# Side-chain variants of a minibinder against a bacterial YCII-related protein

The target was a bacterial YCII-related domain-containing protein.

Target sequence: MPLIPPGQNLFVVDLHYLVPLDQVEPQIKPHLDFLEEHYASGCFIASGAKVPRTGGVIIATAKSRTVLESLLEADPFKQHGLAQYTITEFRPARTASQLAN

Starting binder sequence: SRLDQEMDDAEVREVERVGRVLYRLAAGDPTLQRRIKSMTNGYLGNGIRSNAVRALRLLRRIVVKNVKKKHRGEVSRAVDRLLKRLKN

Structure prediction before any mutation:
Amino acid sequence: MPLIPPGQNLFVVDLHYLVPLDQVEPQIKPHLDFLEEHYASGCFIASGAKVPRTGGVIIATAKSRTVLESLLEADPFKQHGLAQYTITEFRPARTASQLAN
Amino acid sequence: SRLDQEMDDAEVREVERVGRVLYRLAAGDPTLQRRIKSMTNGYLGNGIRSNAVRALRLLRRIVVKNVKKKHRGEVSRAVDRLLKRLKN
Repeated sequence: MPLIPPGQNLFVVDLHYLVPLDQVEPQIKPHLDFLEEHYASGCFIASGAKVPRTGGVIIATAKSRTVLESLLEADPFKQHGLAQYTITEFRPARTASQLAN
Repeated sequence: SRLDQEMDDAEVREVERVGRVLYRLAAGDPTLQRRIKSMTNGYLGNGIRSNAVRALRLLRRIVVKNVKKKHRGEVSRAVDRLLKRLKN
């Protein structure tokens, strides 16, 4: 089963925290629940904190940028205004073989 | 395997219908409504049956836990019928 459905691009979702980490902390668990929902849907492939921890990154696949933007509206970090989201879309012209199957 | 393939048009329509039912049953809970819409758009956008099945099982649990008690049976029946259809 392909991790990237046929004809879909990849997206790098860059989250830059707009508030100190102590204001982010109450929303971490709800944010992890949101991530789990989209690991289950197949749209999220990987995610994690940046190093240094100025924010996070989500690696996603979707039929379009607009679909991805709509999914992100449910992210508690977005709902509470905790981070700025920057989305970079790219065609996965080359991938590790694990992603191609 | 059929589960590794994209949903057909009839299955997509049923997924959309169930999403609308769950959204209406969550009236008065905008957070739950956002989660229902987000997850539904997620597995519709992904399109692969096995991902939809996995996501629907999670969505059923979330919605049953959070909707009014009087709606829990309708949520379970709507989702379980759709799950059975997708897995056949």

All structures and binding effects described here were predicted computationally, and none was measured in an experiment.

## Helix 3 and target residues 36–40

The first mutant, R54Y, was compared with the starting design as the reference. Arg54, on binder helix 3, lay against target Ala40 and hydrogen-bonded to the backbone of target Tyr39 and Ala40. The mutant came out far behind in the prediction. Tyrosine kept the Ala40 contact but not the hydrogen bonds, and binder Arg34 also lost its hydrogen bond to target Gln79. A large, rigid ring may have fitted poorly against the end of this target helix.

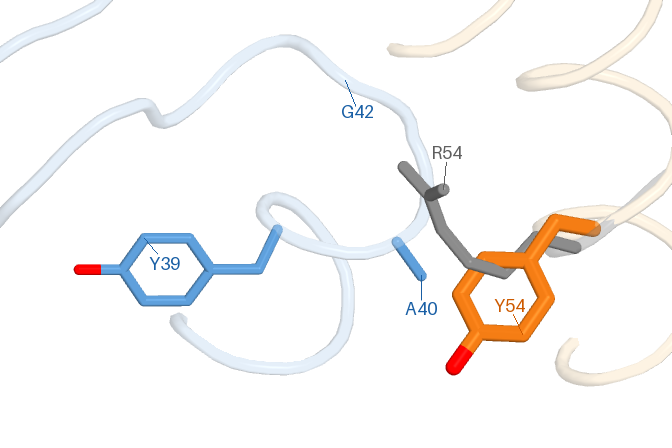
R54Y beside target Tyr39, Ala40 and Gly42, with the old side chain in gray, the new one in orange and target residues in blue. Each close-up shows one of several predicted models, with close polar atoms joined by dashes; a bond that most other predictions lack is treated as absent in the text.

L58G replaced a helix 3 leucine that rested against target Glu37. It too fell far behind in the prediction, and the binder could not be placed reliably on the target. Glycine offers no side chain to cover the hydrocarbon part of a glutamate and tends to loosen helices, so both packing and helix stability may have suffered.

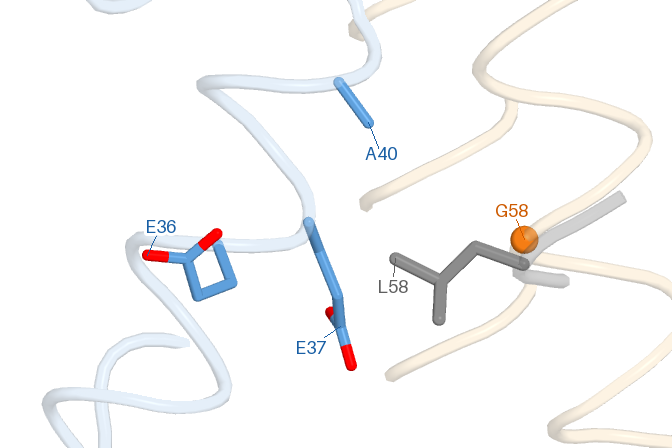
L58G with target Glu36, Glu37 and Ala40.

R54H put a histidine in place of the arginine that bonded to the backbone of target Tyr39 and Ala40. The prediction placed it behind the reference. Like tyrosine, histidine touched Ala40 without making the backbone hydrogen bonds. Its milder penalty was consistent with a smaller ring being less awkward in this space.

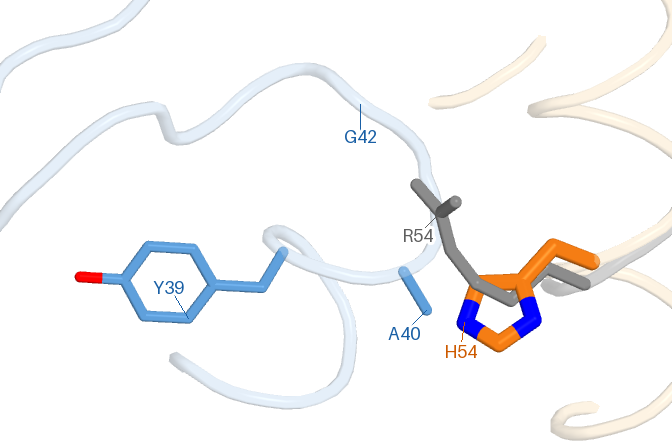
R54H with target Tyr39, Ala40 and Gly42.

## The target-facing side of helix 2

In the reference, still the starting design, binder Arg35 formed a salt bridge with target Glu37. The R35E mutant finished far behind in the prediction, with no dependable binding geometry. The likely cause was the charge reversal, which would have replaced an attractive pair with neighbouring carboxylates that repel each other.

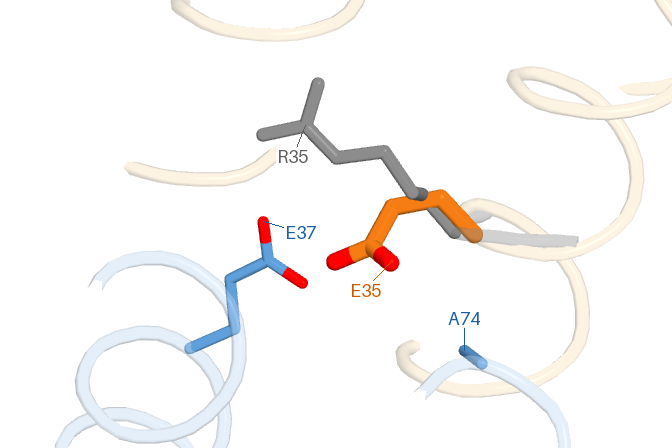
R35E laid onto the pose of the reference, with target Glu37 and Ala74.

L44F exchanged a helix 2 leucine, which only grazed target Lys63, for phenylalanine. This mutant came out far behind in the prediction, and its position on the target was uncertain. The leucine's marginal contact did not explain so large an effect, although the ring might have disturbed the binder's own packing.

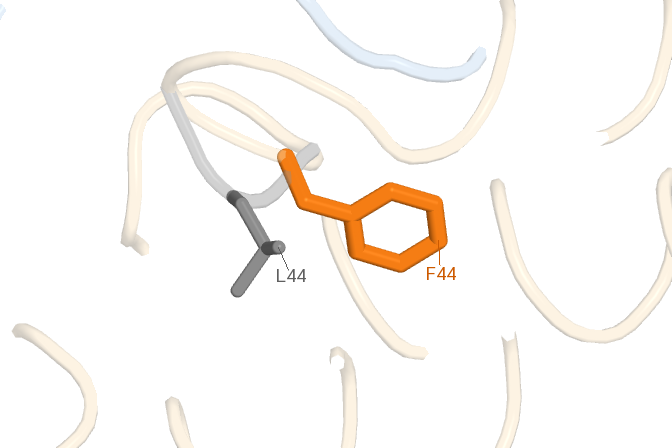
L44F laid onto the pose of the reference, with no target residue near enough to be drawn.

G42E introduced a glutamate at binder Gly42, which made light contact with target His38, Ser41, Cys43 and Leu71. In the prediction it ended far behind the reference, and no trustworthy arrangement of the complex emerged. Glycine lets a helix approach another surface closely, and there was probably too little room here to bury a long, charged side chain.

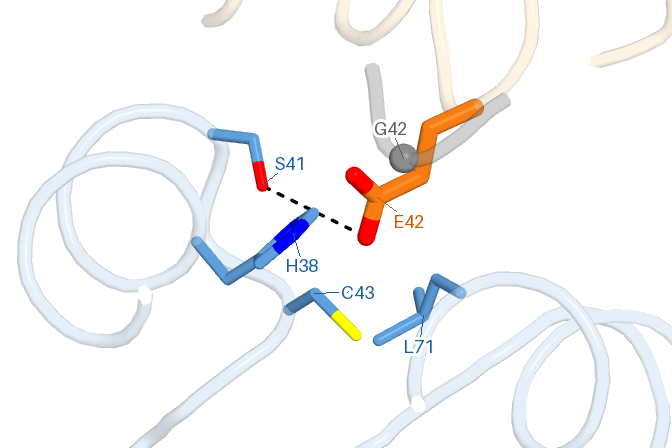
Binder edit G42E with target His38, Ser41, Cys43 and Leu71.

Binder Arg34 lay along target Gln79 and hydrogen-bonded to it, and R34T shortened this residue to threonine. The mutant came out about level in the prediction and was not kept. Thr34 contacted target Ala74 instead. Either the bond to Gln79 contributed little, as is common for polar contacts that compete with water, or the new contact made up for it.

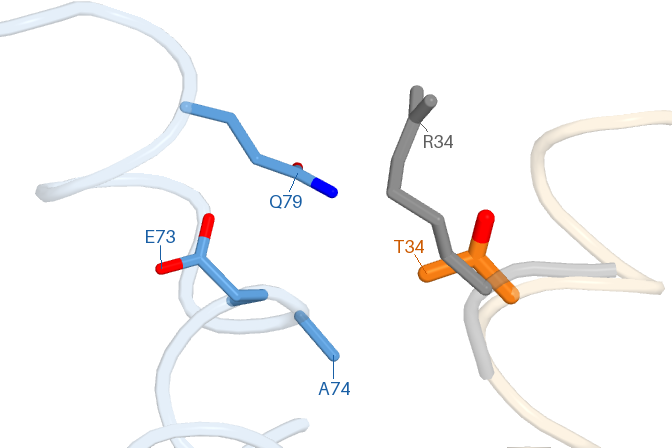
R34T with target Glu73, Ala74 and Gln79.

## Positions near target Met1 and Ser70

S50A removed the hydroxyl from a helix 3 serine that brushed target Met1. The mutant came out ahead in the prediction and became the reference. Ala50 touched Met1 just as lightly, so the contacts did not account for the gain. Alanine favours helices more than serine does and may have steadied the start of helix 3.

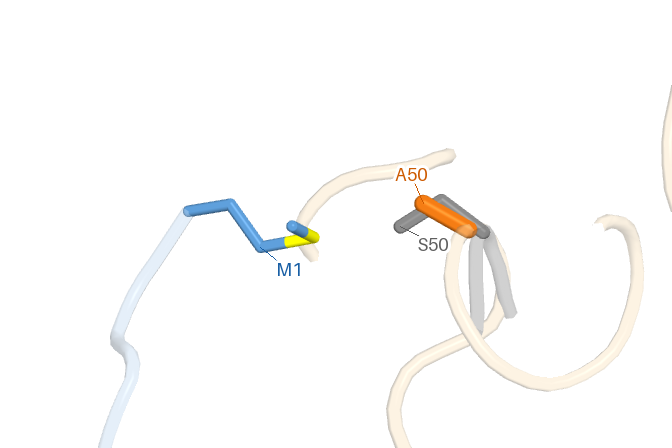
S50A with target Met1.

On that background, N41A replaced a helix 2 asparagine in glancing contact with target Val67, Ser70 and Leu71. The prediction put this mutant ahead, and the reference now carried S50A+N41A. Ala41 remained in faint contact with Val67 and Ser70 but no longer reached Leu71. A small, helix-favouring residue plausibly suited this partly hydrophobic patch better than an amide with no hydrogen-bond partner on the target.

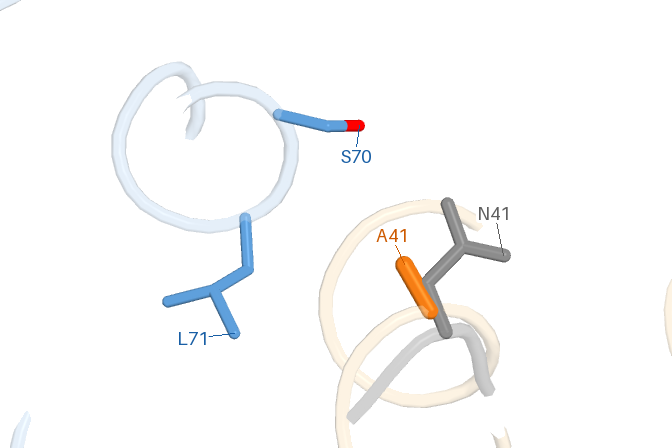
N41A with target Ser70 and Leu71.

A41F then placed a phenylalanine at the same binder position, where alanine had skimmed target Val67 and Ser70. It landed far behind in the prediction, and Ala41 was retained. The ring pressed against target Ser70 and Leu71. Elsewhere, binder Glu6 gained a salt bridge to target Lys63, while binder Asn51 lost a contact it made with target Met1 in the reference. These distant changes suggested that the bulky ring had shifted the binder on the target, at a cost that the added contacts did not repay.

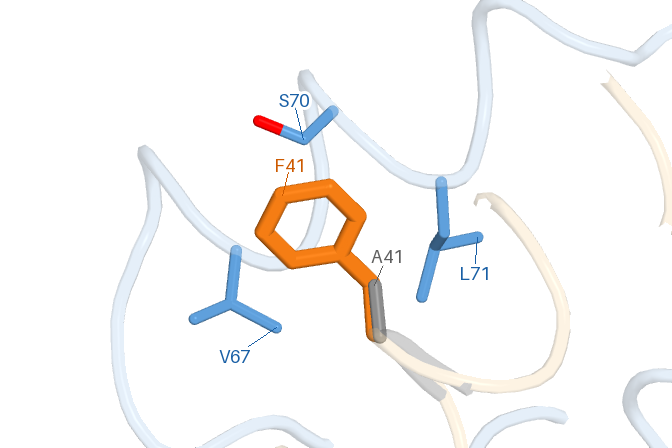
A41F with target Val67, Ser70 and Leu71.

## The surface around target Glu37, Ala40 and Ser41

M39Y substituted tyrosine for the helix 2 methionine that lay against target Glu37. The result was far behind the reference in the prediction, and the binding mode could not be assigned with confidence. Methionine is slender and flexible, and its space may not have admitted a broad, rigid ring.

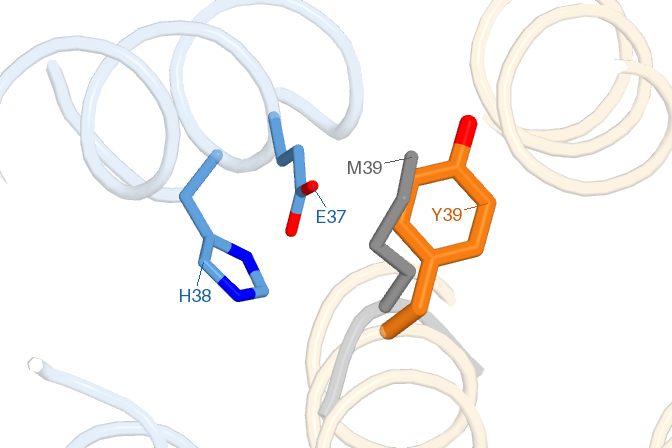
M39Y with target Glu37 and His38.

M39F replaced the same methionine, next to target Glu37, with a ring lacking the hydroxyl. This mutant also came out far behind in the prediction, again without a reliable placement. The shared outcome pointed to the size or shape of the ring as the difficulty, more than to the polarity of tyrosine.

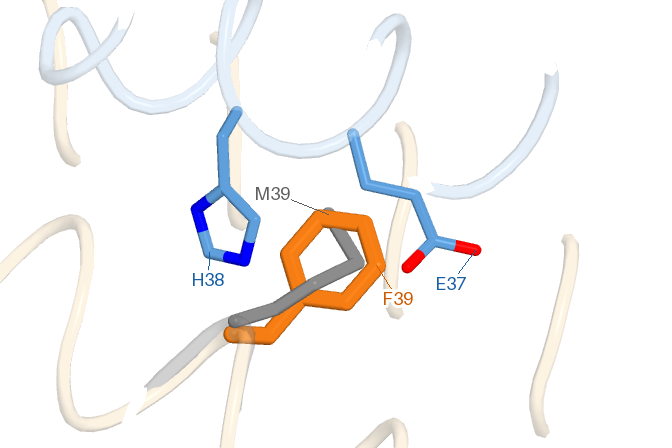
M39F with target Glu37 and His38.

R54T introduced a short, branched side chain where binder Arg54 contacted target Ala40 and bonded to the backbone of Tyr39 and Ala40. The prediction left it roughly even with the reference, so arginine stayed. Thr54 kept the Ala40 contact without the hydrogen bonds, and binder Asn51 lost its contact with target Met1. The arginine's hydrogen bonds therefore appeared dispensable, at least on this background. The penalties for tyrosine and histidine more likely arose from the rings themselves.

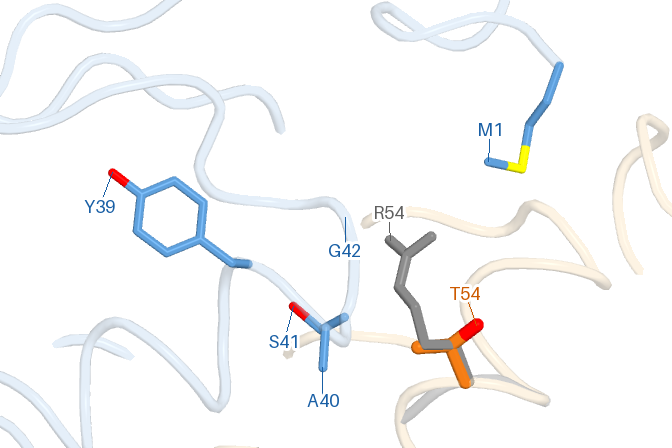
R54T with target Met1, Tyr39, Ala40, Ser41 and Gly42.

Y43I changed a helix 2 tyrosine that leaned on target Ser41 to isoleucine. The mutant came out far ahead in the prediction, making S50A+N41A+Y43I the reference. Ile43 itself scarcely reached Ser41, but binder Asn46 now settled against that residue. Removing the ring may have let the end of helix 2 seat more closely while keeping a hydrophobic side chain at position 43. On this reading, the benefit came through a better fit of the neighbouring residues.

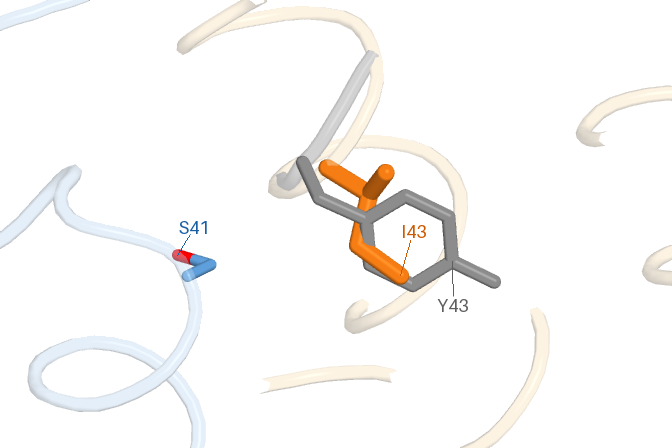
Y43I with target Ser41.

N51V put valine in place of a helix 3 asparagine that sat against target Ser41 and Gly42. It dropped far behind the new reference in the prediction. Val51 contacted target Met1 and Ser41 but no longer Gly42. Binder Asp4 also lost its contact with Met1, and binder Gly45 and Asn46 lost their backbone hydrogen bonds to target Gln8. The branched, nonpolar side chain may have repositioned the target's N-terminal segment and so disrupted its other contacts.

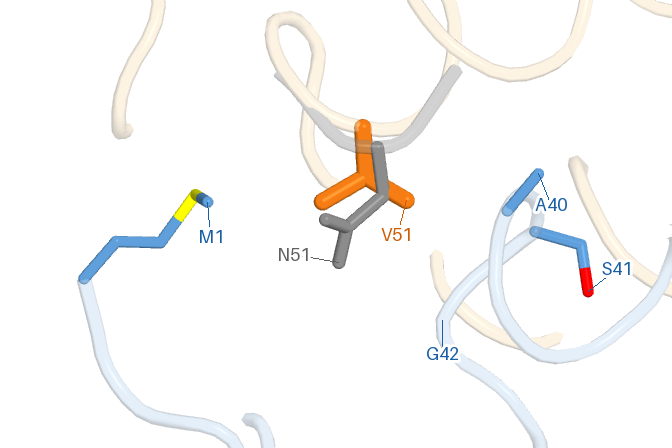
N51V with target Met1, Ala40, Ser41 and Gly42.

With Asn51 retained, M39V shortened the binder methionine that contacted target Glu37. Mutant and reference were about level in the prediction, and the edit was not adopted. Valine still reached Glu37, which suggested that neither the length nor the sulfur of methionine was required.

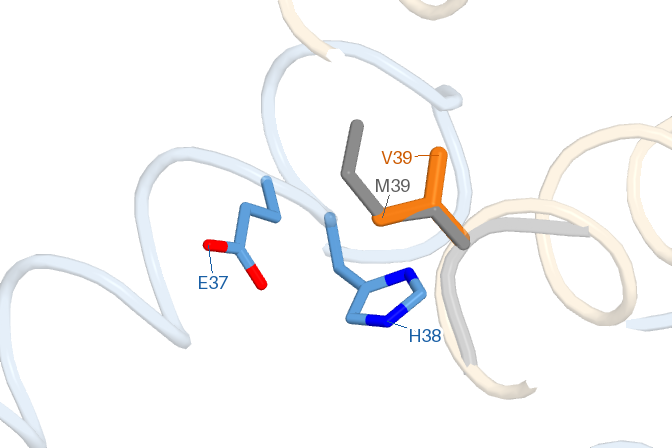
M39V with target Glu37 and His38.

I62V trimmed a carbon from the helix 3 isoleucine that also rested on target Glu37. It came out neither clearly ahead nor behind in the prediction, and Ile62 remained. Valine made only a slight contact with Glu37, so close packing at this position seemed to matter little.

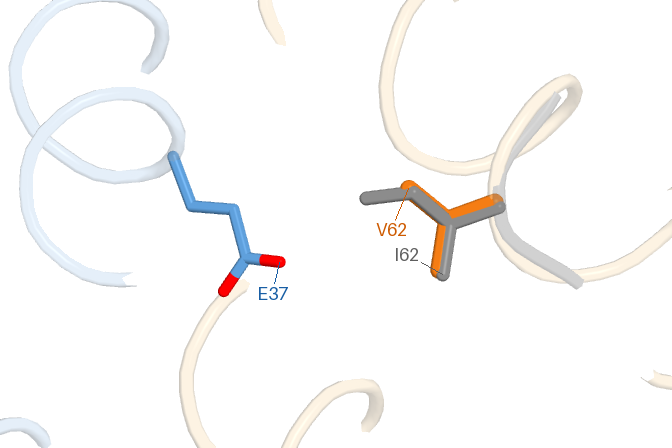
I62V with target Glu37.

M39L placed leucine at the binder methionine adjoining target Glu37. The prediction again showed a near tie, leaving the reference unchanged. Leucine preserved the Glu37 contact. Taken together, the position 39 mutants suggested a site that accepted aliphatic side chains but not aromatic ones, with the caveat that the aromatic edits were made before Y43I and the aliphatic ones after it.

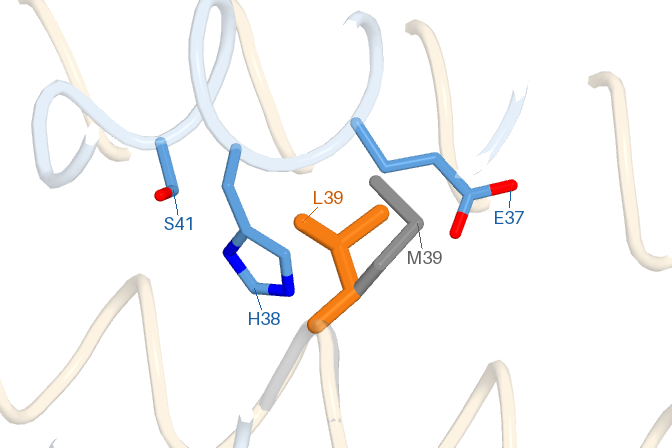
M39L with target Glu37, His38 and Ser41.

## The binder loop at the target's N-terminus

I48L altered the branching of an isoleucine in the loop between binder helices 2 and 3, where it nestled against target Met1 and Pro5. The mutant was about level with the reference in the prediction and was not carried forward. Leu48 contacted target Pro2 as well as Met1 and Pro5, and binder Ala50 made firmer contact with Met1. Either isomer appeared adequate for this nonpolar patch, perhaps because extra contact with a flexible chain end is worth little.

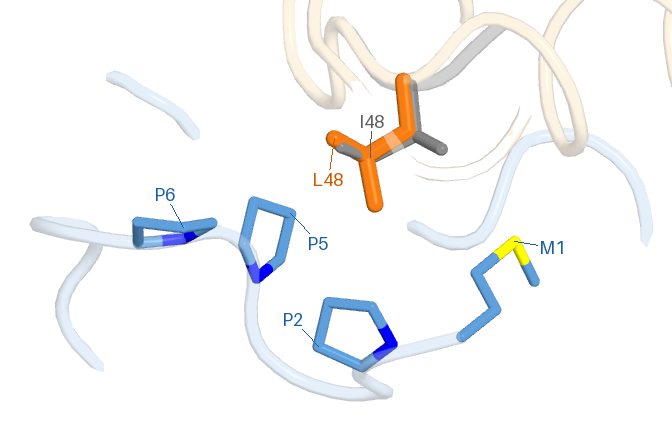
I48L with target Met1, Pro2, Pro5 and Pro6.

## The interface as a whole

The best design in the series was S50A+N41A+Y43I. It came out far ahead of the starting design in the prediction, and its interface was modelled with confidence.

Final binder sequence: SRLDQEMDDAEVREVERVGRVLYRLAAGDPTLQRRIKSMTAGILGNGIRANAVRALRLLRRIVVKNVKKKHRGEVSRAVDRLLKRLKN

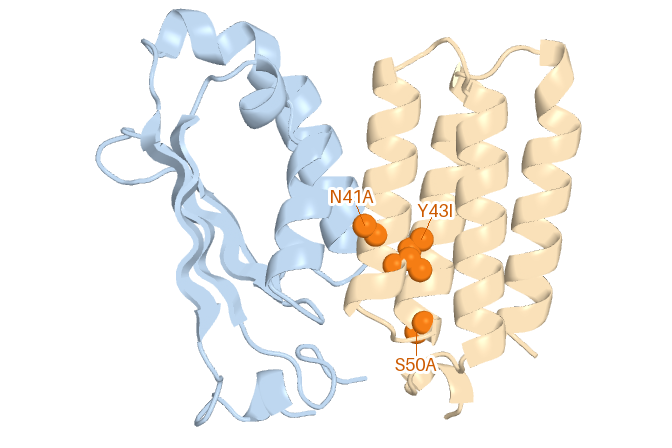
The final complex, with the target in pale blue, the binder in pale orange and the side chains that differ from the start as orange spheres.

The predictions favoured a binder that laid helices 2 and 3 closely against the target stretch from Glu36 to Gly42. At target Glu37, they favoured a positive partner at binder position 35 and aliphatic side chains around it: leucine at 58, methionine, leucine or valine at 39, and isoleucine or valine at 62. Target Ser41 and Gly42 were covered by binder Asn46 and Asn51, and target Ala40 by binder Ala55 and either arginine or threonine at 54.

Around this centre, binder Ser38 hydrogen-bonded to target His38 and the backbone of Leu71. The backbone of binder Gly45 and Asn46 bonded to target Gln8, and that of Gly45 also to the backbone of target Lys63. These binder residues, like Ala55, were not varied, so their importance was untested. Isoleucine or leucine at binder position 48 suited the target's N-terminus, and position 34 accepted arginine or threonine.

The predicted gains all came from smaller, nonpolar side chains that only lightly touched the target: alanine at binder positions 41 and 50 and isoleucine at 43. The predictions disfavoured aromatic rings at binder positions 39, 41, 43, 44 and 54, glutamate in place of Arg35 or Gly42, valine in place of Asn51, and glycine in place of Leu58.